# Substitutions in a minibinder against DinB

The target was the damage-inducible protein DinB from Rhodothermales.

Target sequence: MTAPDAVRRRFRHHVWAGSTLLGVIADHPAPDALRPFAHALAADRVWHHRLAGAPTDGLEIWPALDVDGCRALLQETTDDWQAFLAGPLDLDGPAVYQNSRGEPFESAVRDVFDHVLLHAAHHRGQANAALRAAGATPRALDFIFWARSGEPAP

Starting binder: VRYTAKQAQNRRVIRQLFRAFRRYRRDRSEEALRRIRALARRYRDNDHIQSFARSVFAAIAKLDNGGDGGGDDDDDHDHHD

The two are predicted to dock like this:
């Protein structure tokens, strides 16, 4: 499996994990779960735009979204990232962007992608903790369980 | 959203701007500074490129005033209340 194919595979888990978690949140509303979940999706969009060379001005990083808003943003980020990942990937190449303070930075494309996945997992953990505190039972989102289960689609 | 020719141009040009900025940061090359100015002028009608160019000029001003840019952490995505 090529390095770009491995990235595309990791992104399939990322989409599945987000979709699965949103389903639990929709079934067991917990406001404290929605906020970090929405933030993770908003960050996915910002990083996509940074990599793609699309505008980032005006993108909210901590949007106040309900379940339907999160569903729409999840679909938007999934579509955007899938289109980006379907093209040529130079994983060792530079991503040049402005940070949230408007300062210029350069990172390797592979590091940006790893950050996106790790950042989302971090906030999914926060959302899971909030669901537990509200009496829900979160779904297992572990990559290794997904892989052993045949890499299910959302 | 689709991968567009404008987005590809944005990525290409801001990469050139940052490369010239790295050269200026390393050795204060006047050629690098002229390159940054030329790129900013050439793409003056492109808001994305202009926003990045302004960030490069701000970083240059900070360097020229003795700043080294050390340790600025951009973790707004993970910041808490």
């Amino acid at each position: 499996m090529t390095a770009p194919d491995a990235v595309r595979r990791r992104f399939r888990h990322h989409v599945w994990a987000g979709s699965t978690l949103l389903g639990v949140i929709a079934d067991h509303p917990a406001p404290d779960a929605l906020r970090p979940f929405a933030h993770a999706l908003a960050a996915d969009r910002v990083w996509h735009h940074r990599l793609a060379g699309a505008p980032t001005d005006g993108l909210e990083i901590w949007p106040a979204l309900d379940v339907d808003g999160c569903r729409a943003l999840l679909q938007e980020t999934t579509d955007d990232w899938q289109a980006f990942l379907a093209g040529p990937l130079d994983l060792d190449g530079p991503a040049v962007y402005q940070n949230s303070r408007g300062e210029p930075f350069e990172s390797a494309v592979r590091d940006v992608f790893d950050h996106v996945l790790l950042h989302a997992a971090h906030h999914r953990g926060q959302a899971n903790a909030a669901l537990r505190a509200a009496g829900a039972t979160p779904r297992a989102l572990d990559f290794i369980f997904w892989a052993r289960s045949g890499e299910p689609a959302p | 959203v689709r991968y567009t020719a404008k987005q590809a141009q944005n990525r290409r040009v801001i990469r050139q701007l940052f490369r010239a900025f790295r050269r200026y940061r390393r050795d204060r090359s006047e050629e690098a500074l002229r390159r940054i100015r030329a790129l900013a002028r050439r793409y003056r009608d492109n808001d994305h490129i202009q926003s990045f160019a302004r960030s490069v000029f701000a970083a240059i001003a900070k360097l020229d005033n003795g700043g080294d840019g050390g340790g600025d952490d951009d973790d707004d995505h993970d910041h808490h209340d």

All structures and outcomes described here were computed predictions, not laboratory measurements.

## The acidic tail and the contacts around target G53

Trial 1 made the binder substitutions D72->M + D78->A, which were predicted to be tolerated. In the binder's C-terminal tail, D72 had formed a salt bridge with target R101 while lying near the like-charged target E103. Methionine kept neither contact, so removing an attraction and a repulsion together may have evened out. Position 78 stayed peripheral, and the starting design remained the running best.

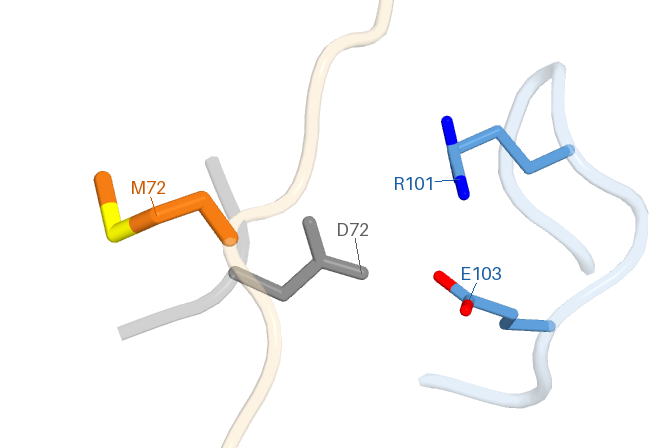
D72->M near target R101 and E103, with the old side chain gray, the new one orange and target residues blue. In every panel, a dashed line is a polar contact in that particular model; a bond that most other predictions lack is treated as absent in the text.

In trial 2, D72->E + D78->N left predicted binding about the same. Glutamate kept the charge but only grazed target R101, and N78 brushed target W62. The salt bridge at binder position 72 appeared dispensable.

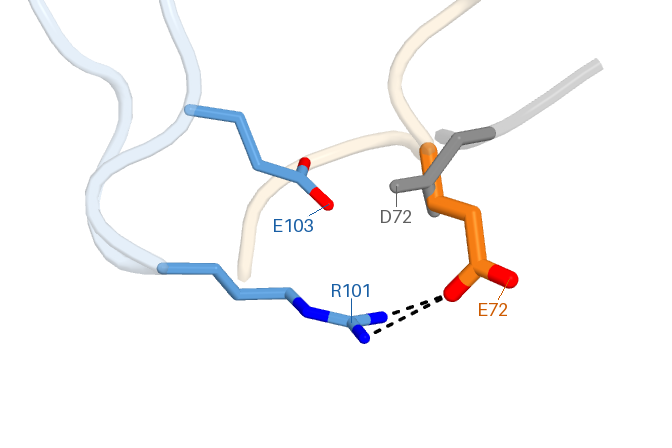
D72->E beside target R101 and E103.

Trial 3, R11->E + D76->Y, gave a large predicted loss. R11, in binder helix 1, had hydrogen-bonded to the backbone of target A52, and D76 had rested against target S100. The variant could not be placed reliably. Glutamate cannot donate arginine's hydrogen bonds, but the bulky tyrosine might also have been responsible.

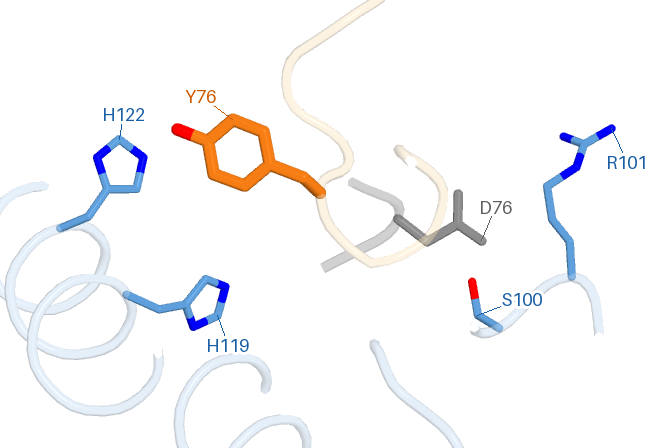
D76->Y with target S100, R101, H119 and H122.

In trial 4, H48->Y + D76->G was predicted to improve binding and became the running best. In binder helix 3, H48 had contacted only target G53, whereas tyrosine lay across target G53, A54 and P55. Its larger ring plausibly covered this loop of small, nonpolar residues better. G76 retained only faint contact with target N99 and S100, and this trial alone could not divide the credit.

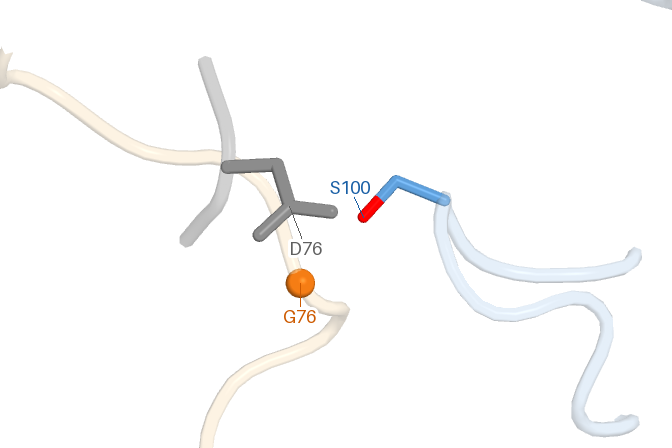
D76->G near target S100, with the old binder laid onto the new pose.

Trial 5 introduced N10->E + D81->E, with a neutral predicted effect. Binder position 10 lost its hydrogen bond to the backbone of target G53, and neighboring Q7 and R11 also lost contacts. New hydrogen bonds, from E81 to target H122 and from binder V1 to target F84 and G87, may have compensated. Neither substitution was kept.

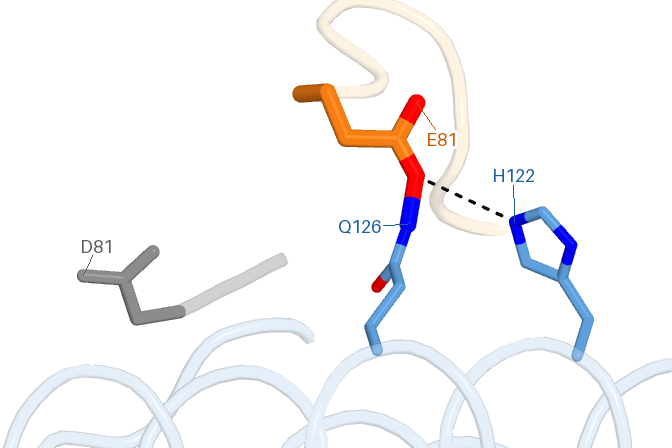
D81->E with target H122 and Q126, the old binder superposed on the new pose.

## The chain ends and the arginines of helix 1

Trial 6, H79->D + H80->D, brought neither a predicted gain nor a loss. The pose shifted, and binder positions 77 and 79 both gave up hydrogen bonds to target H119, while D80 found no lasting partner. These tail contacts seemed to contribute little.

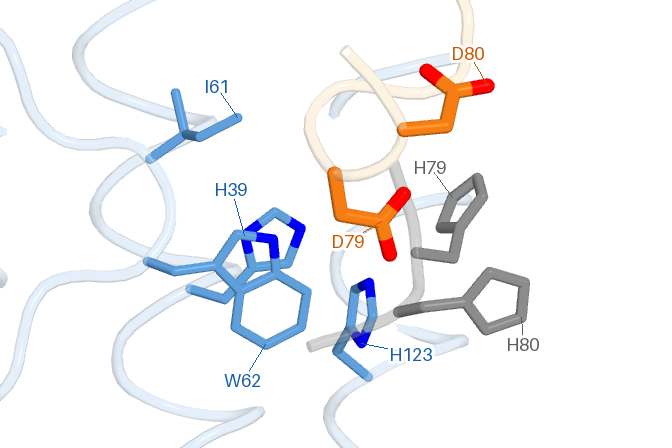
H79->D + H80->D among target H39, I61, W62 and H123, the old binder superposed on the new pose.

The pair in trial 7, V1->A + H80->D, was predicted to be tolerated. Neither valine nor alanine at the binder's N terminus engaged the target steadily. D80 settled against target W62, which histidine had only brushed, without evident benefit.

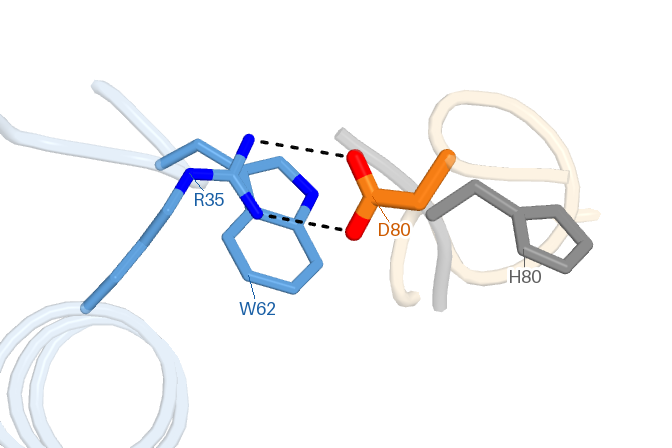
H80->D near target R35 and W62.

With R11->K + D72->P, the binder in trial 8 was about as likely to bind, by the model. Lysine hydrogen-bonded to the backbone of target L51 in place of A52, suggesting that another long, positive donor could serve at this helix end. P72 exchanged contacts with target N99 and F105 for a backbone hydrogen bond to target R101.

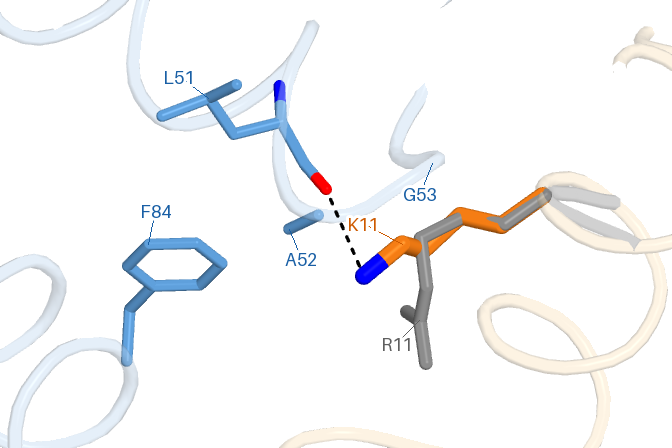
R11->K with target L51, A52, G53 and F84.

In trial 9, R22->A + H80->F made little predicted difference. Alanine removed the salt bridge to target E106, while F80 nestled among target residues including A43, V46, W47 and I61. The new hydrophobic packing may have offset the lost charge pair, or neither may have mattered much.

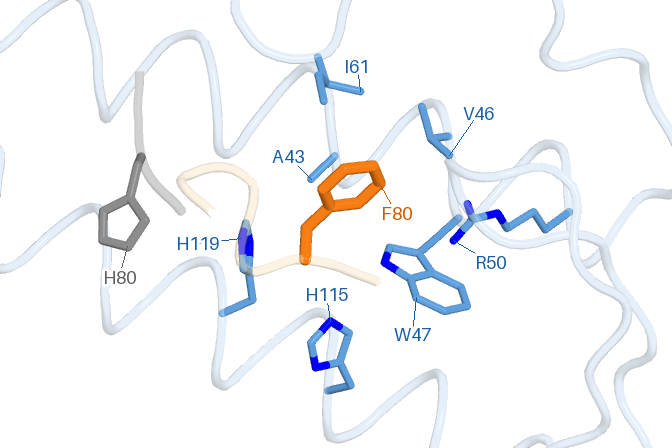
H80->F among target A43, V46, W47, I61 and H119, the old binder superposed on the new pose.

The predicted effect of H77->G + H80->D in trial 10 was neutral. Glycine abolished the hydrogen bonds from H77 to target H39 and H119, and D80 made only glancing contacts. The binder evidently did not need histidine at position 77, and the trial 4 design remained the running best.

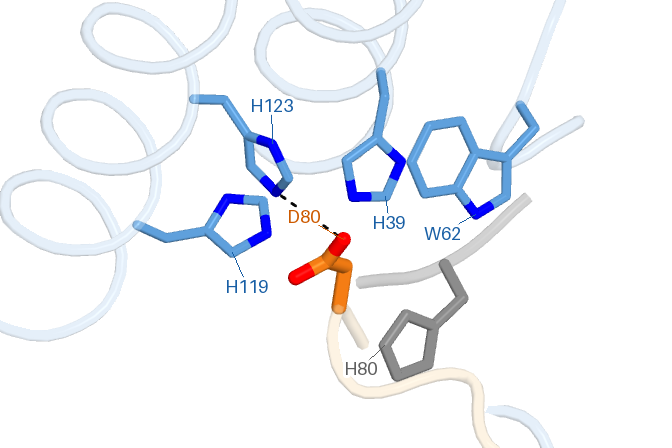
H80->D near target H39, W62, H119 and H123, the old binder superposed on the new pose.

## The helical face against the target's strands

Trial 11, R15->Y + S51->H, was predicted to impair binding severely. Binder S51 had hydrogen-bonded to target Q98 through both backbone and side chain, whereas histidine scarcely reached that residue. Position 15 moved its contact from target V96 to P94, and binder R11 and S55 also lost contacts. A ring may have fitted poorly in the small serine's place, although either substitution could have caused the loss.

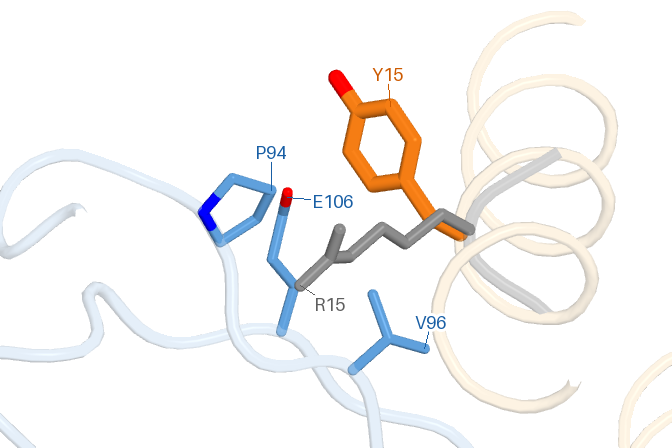
R15->Y with target P94, V96 and E106.

In trial 12, F18->L + Y48->K had a strongly negative predicted effect. F18 had covered target V96, P104, F105 and E106, and Y48 had covered the target loop from G53 to P55. No dependable arrangement emerged for the variant. Removing both flat rings probably weakened two packing sites at once, but their shares could not be separated.

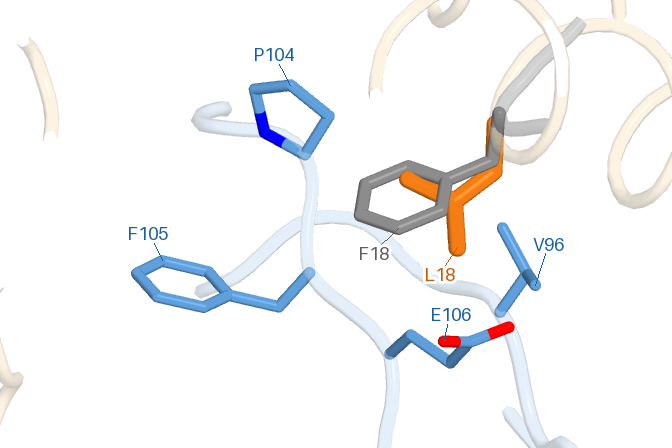
F18->L against target V96, P104, F105 and E106, with the variant laid onto the earlier pose.

Trial 13 combined F18->Y + H77->D and left predicted binding essentially unchanged. Tyrosine preserved the contacts of F18, consistent with a site that suited an aromatic ring and had room for a hydroxyl. D77 lost the hydrogen bonds to target H39 and H119, again at no apparent cost.

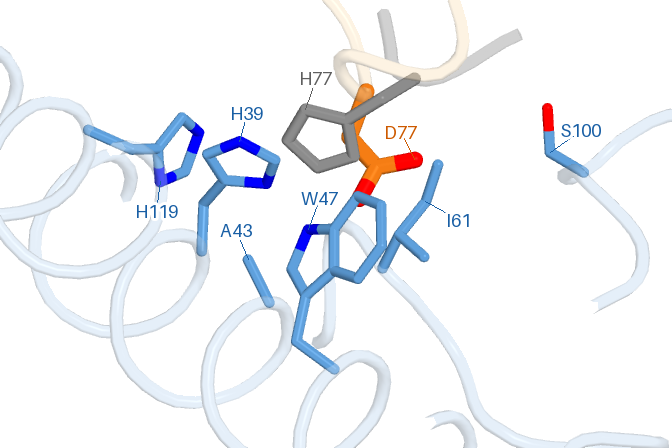
H77->D among target H39, W47, S100 and H119.

The trial 14 variant, F52->W + S55->M, was far less likely to bind, by the model. F52 had sat against target V96, Y97, Q98 and P104, with S55 one helical turn away against target Q98 and P104. The variant's placement was uncertain, but enlarging both side chains may have overcrowded this closely fitted surface.

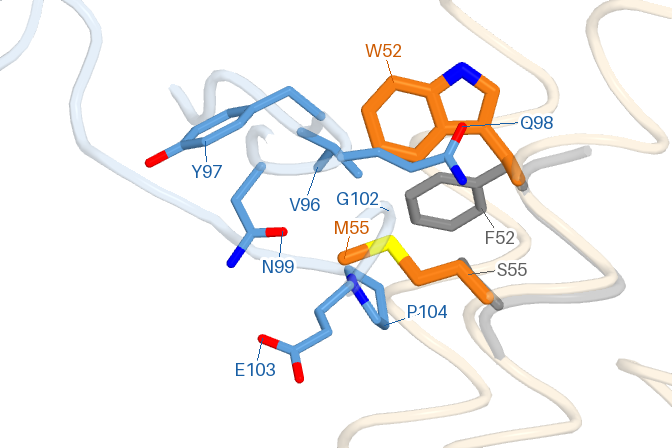
F52->W + S55->M near target V96, Y97, Q98 and P104, with the variant laid onto the earlier pose.

Trial 15, F52->Y + H77->L, was predicted to be highly damaging. Y52 touched the same target residues as phenylalanine, yet binder S55 lost contact with target P104. L77 found hydrophobic partners in target A43, V46, W47 and I61. The added hydroxyl might have been costly to bury, although the tail substitution remained a possible cause.

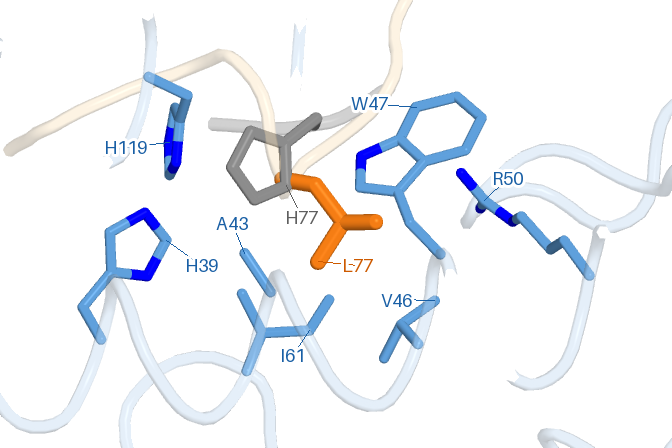
H77->L among target H39, A43, V46, W47 and I61.

In trial 16, F18->Y + G76->D was predicted to be tolerated and was not carried forward. Y18 again kept the ring's contacts, and the restored D76 hydrogen-bonded to target W47 and H115. Since undoing the glycine substitution had no evident cost, Y48 was the likelier source of the predicted gain in trial 4.

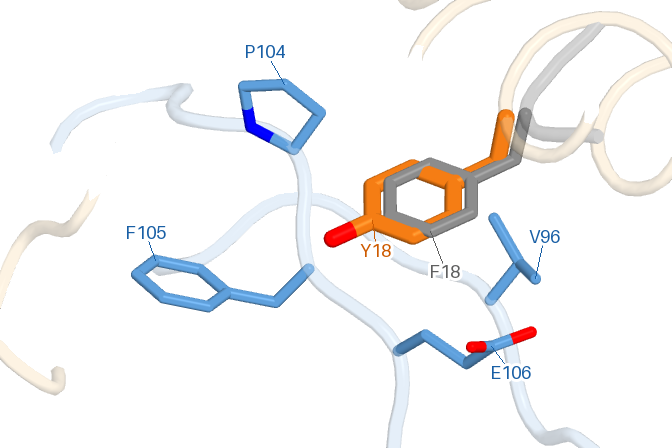
F18->Y against target V96, P104, F105 and E106.

Trial 17 tested F52->Y + H77->T and produced a large predicted loss. T77 made no steady contact, Y52 kept its neighbors, and binder S55 again parted from target P104. Because position 77 had accepted glycine and aspartate, the shared Y52 was the probable cause here and in trial 15. Its hydroxyl may have disturbed the seating of helix 3.

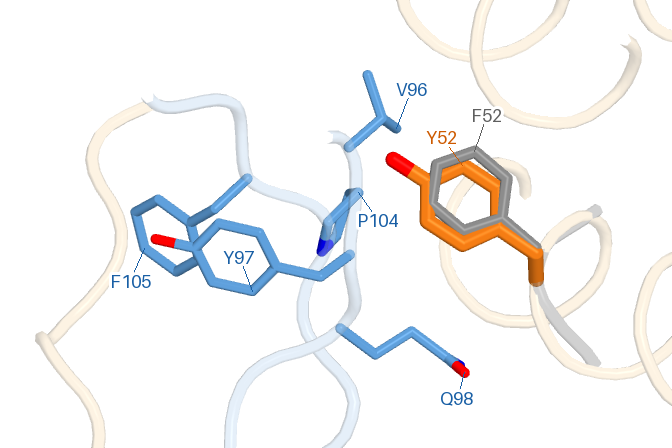
F52->Y with target V96, Y97, Q98, P104 and F105.

In trial 18, V1->A + I14->T had a positive predicted effect, and the variant became the running best. Position 1 still had no steady contact, and the smaller, more polar T14 only skimmed target V96, against which isoleucine had packed. The neutral result with A1 in trial 7 pointed tentatively to T14, but the contacts did not explain the gain.

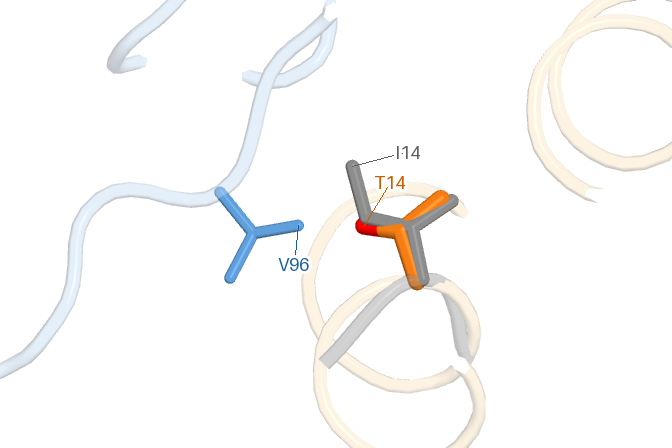
I14->T beside target V96.

## The interface as a whole

The best design overall came from trial 18 and carried V1->A + I14->T + H48->Y + D76->G. By the model, it was far more likely to bind than the starting design, and its interface was predicted with confidence.

Final binder: ARYTAKQAQNRRVTRQLFRAFRRYRRDRSEEALRRIRALARRYRDNDYIQSFARSVFAAIAKLDNGGDGGGDDDDGHDHHD

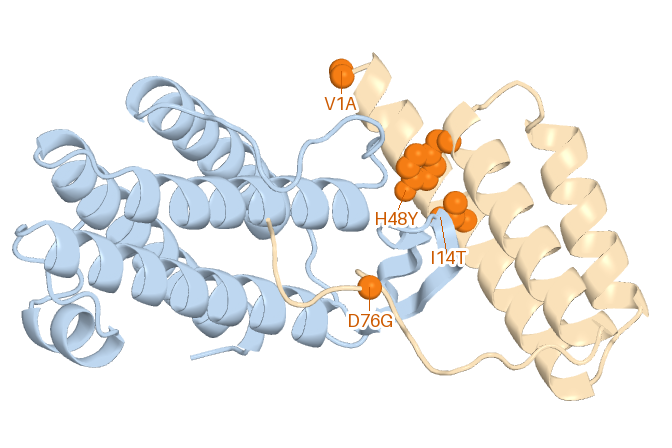
The final complex, with the target pale blue, the binder pale orange and side chains that differ from the start shown as orange spheres.

The predictions favored aromatic packing from binder helices 1 and 3. Against the target strands around V96 and P104, they favored phenylalanine at position 52 and accepted phenylalanine or tyrosine at 18. Tyrosine at 48 appeared to suit the target loop from G53 to P55. Around these rings, the better designs kept small serines at 51 and 55 beside target Q98, arginine at 15, and a positive hydrogen-bond donor at 11. Position 14 did not need a large hydrophobic side chain.

The clearest thing to avoid was tyrosine at binder position 52. Other large predicted losses came from pairs that enlarged 52 and 55, removed the rings at 18 and 48, introduced rings at 15 and 51, or combined an acid at 11 with tyrosine at 76. Tail contacts came and went with little predicted effect, so the predictions favored preserving the close fit of the helices over adding contacts through the tail.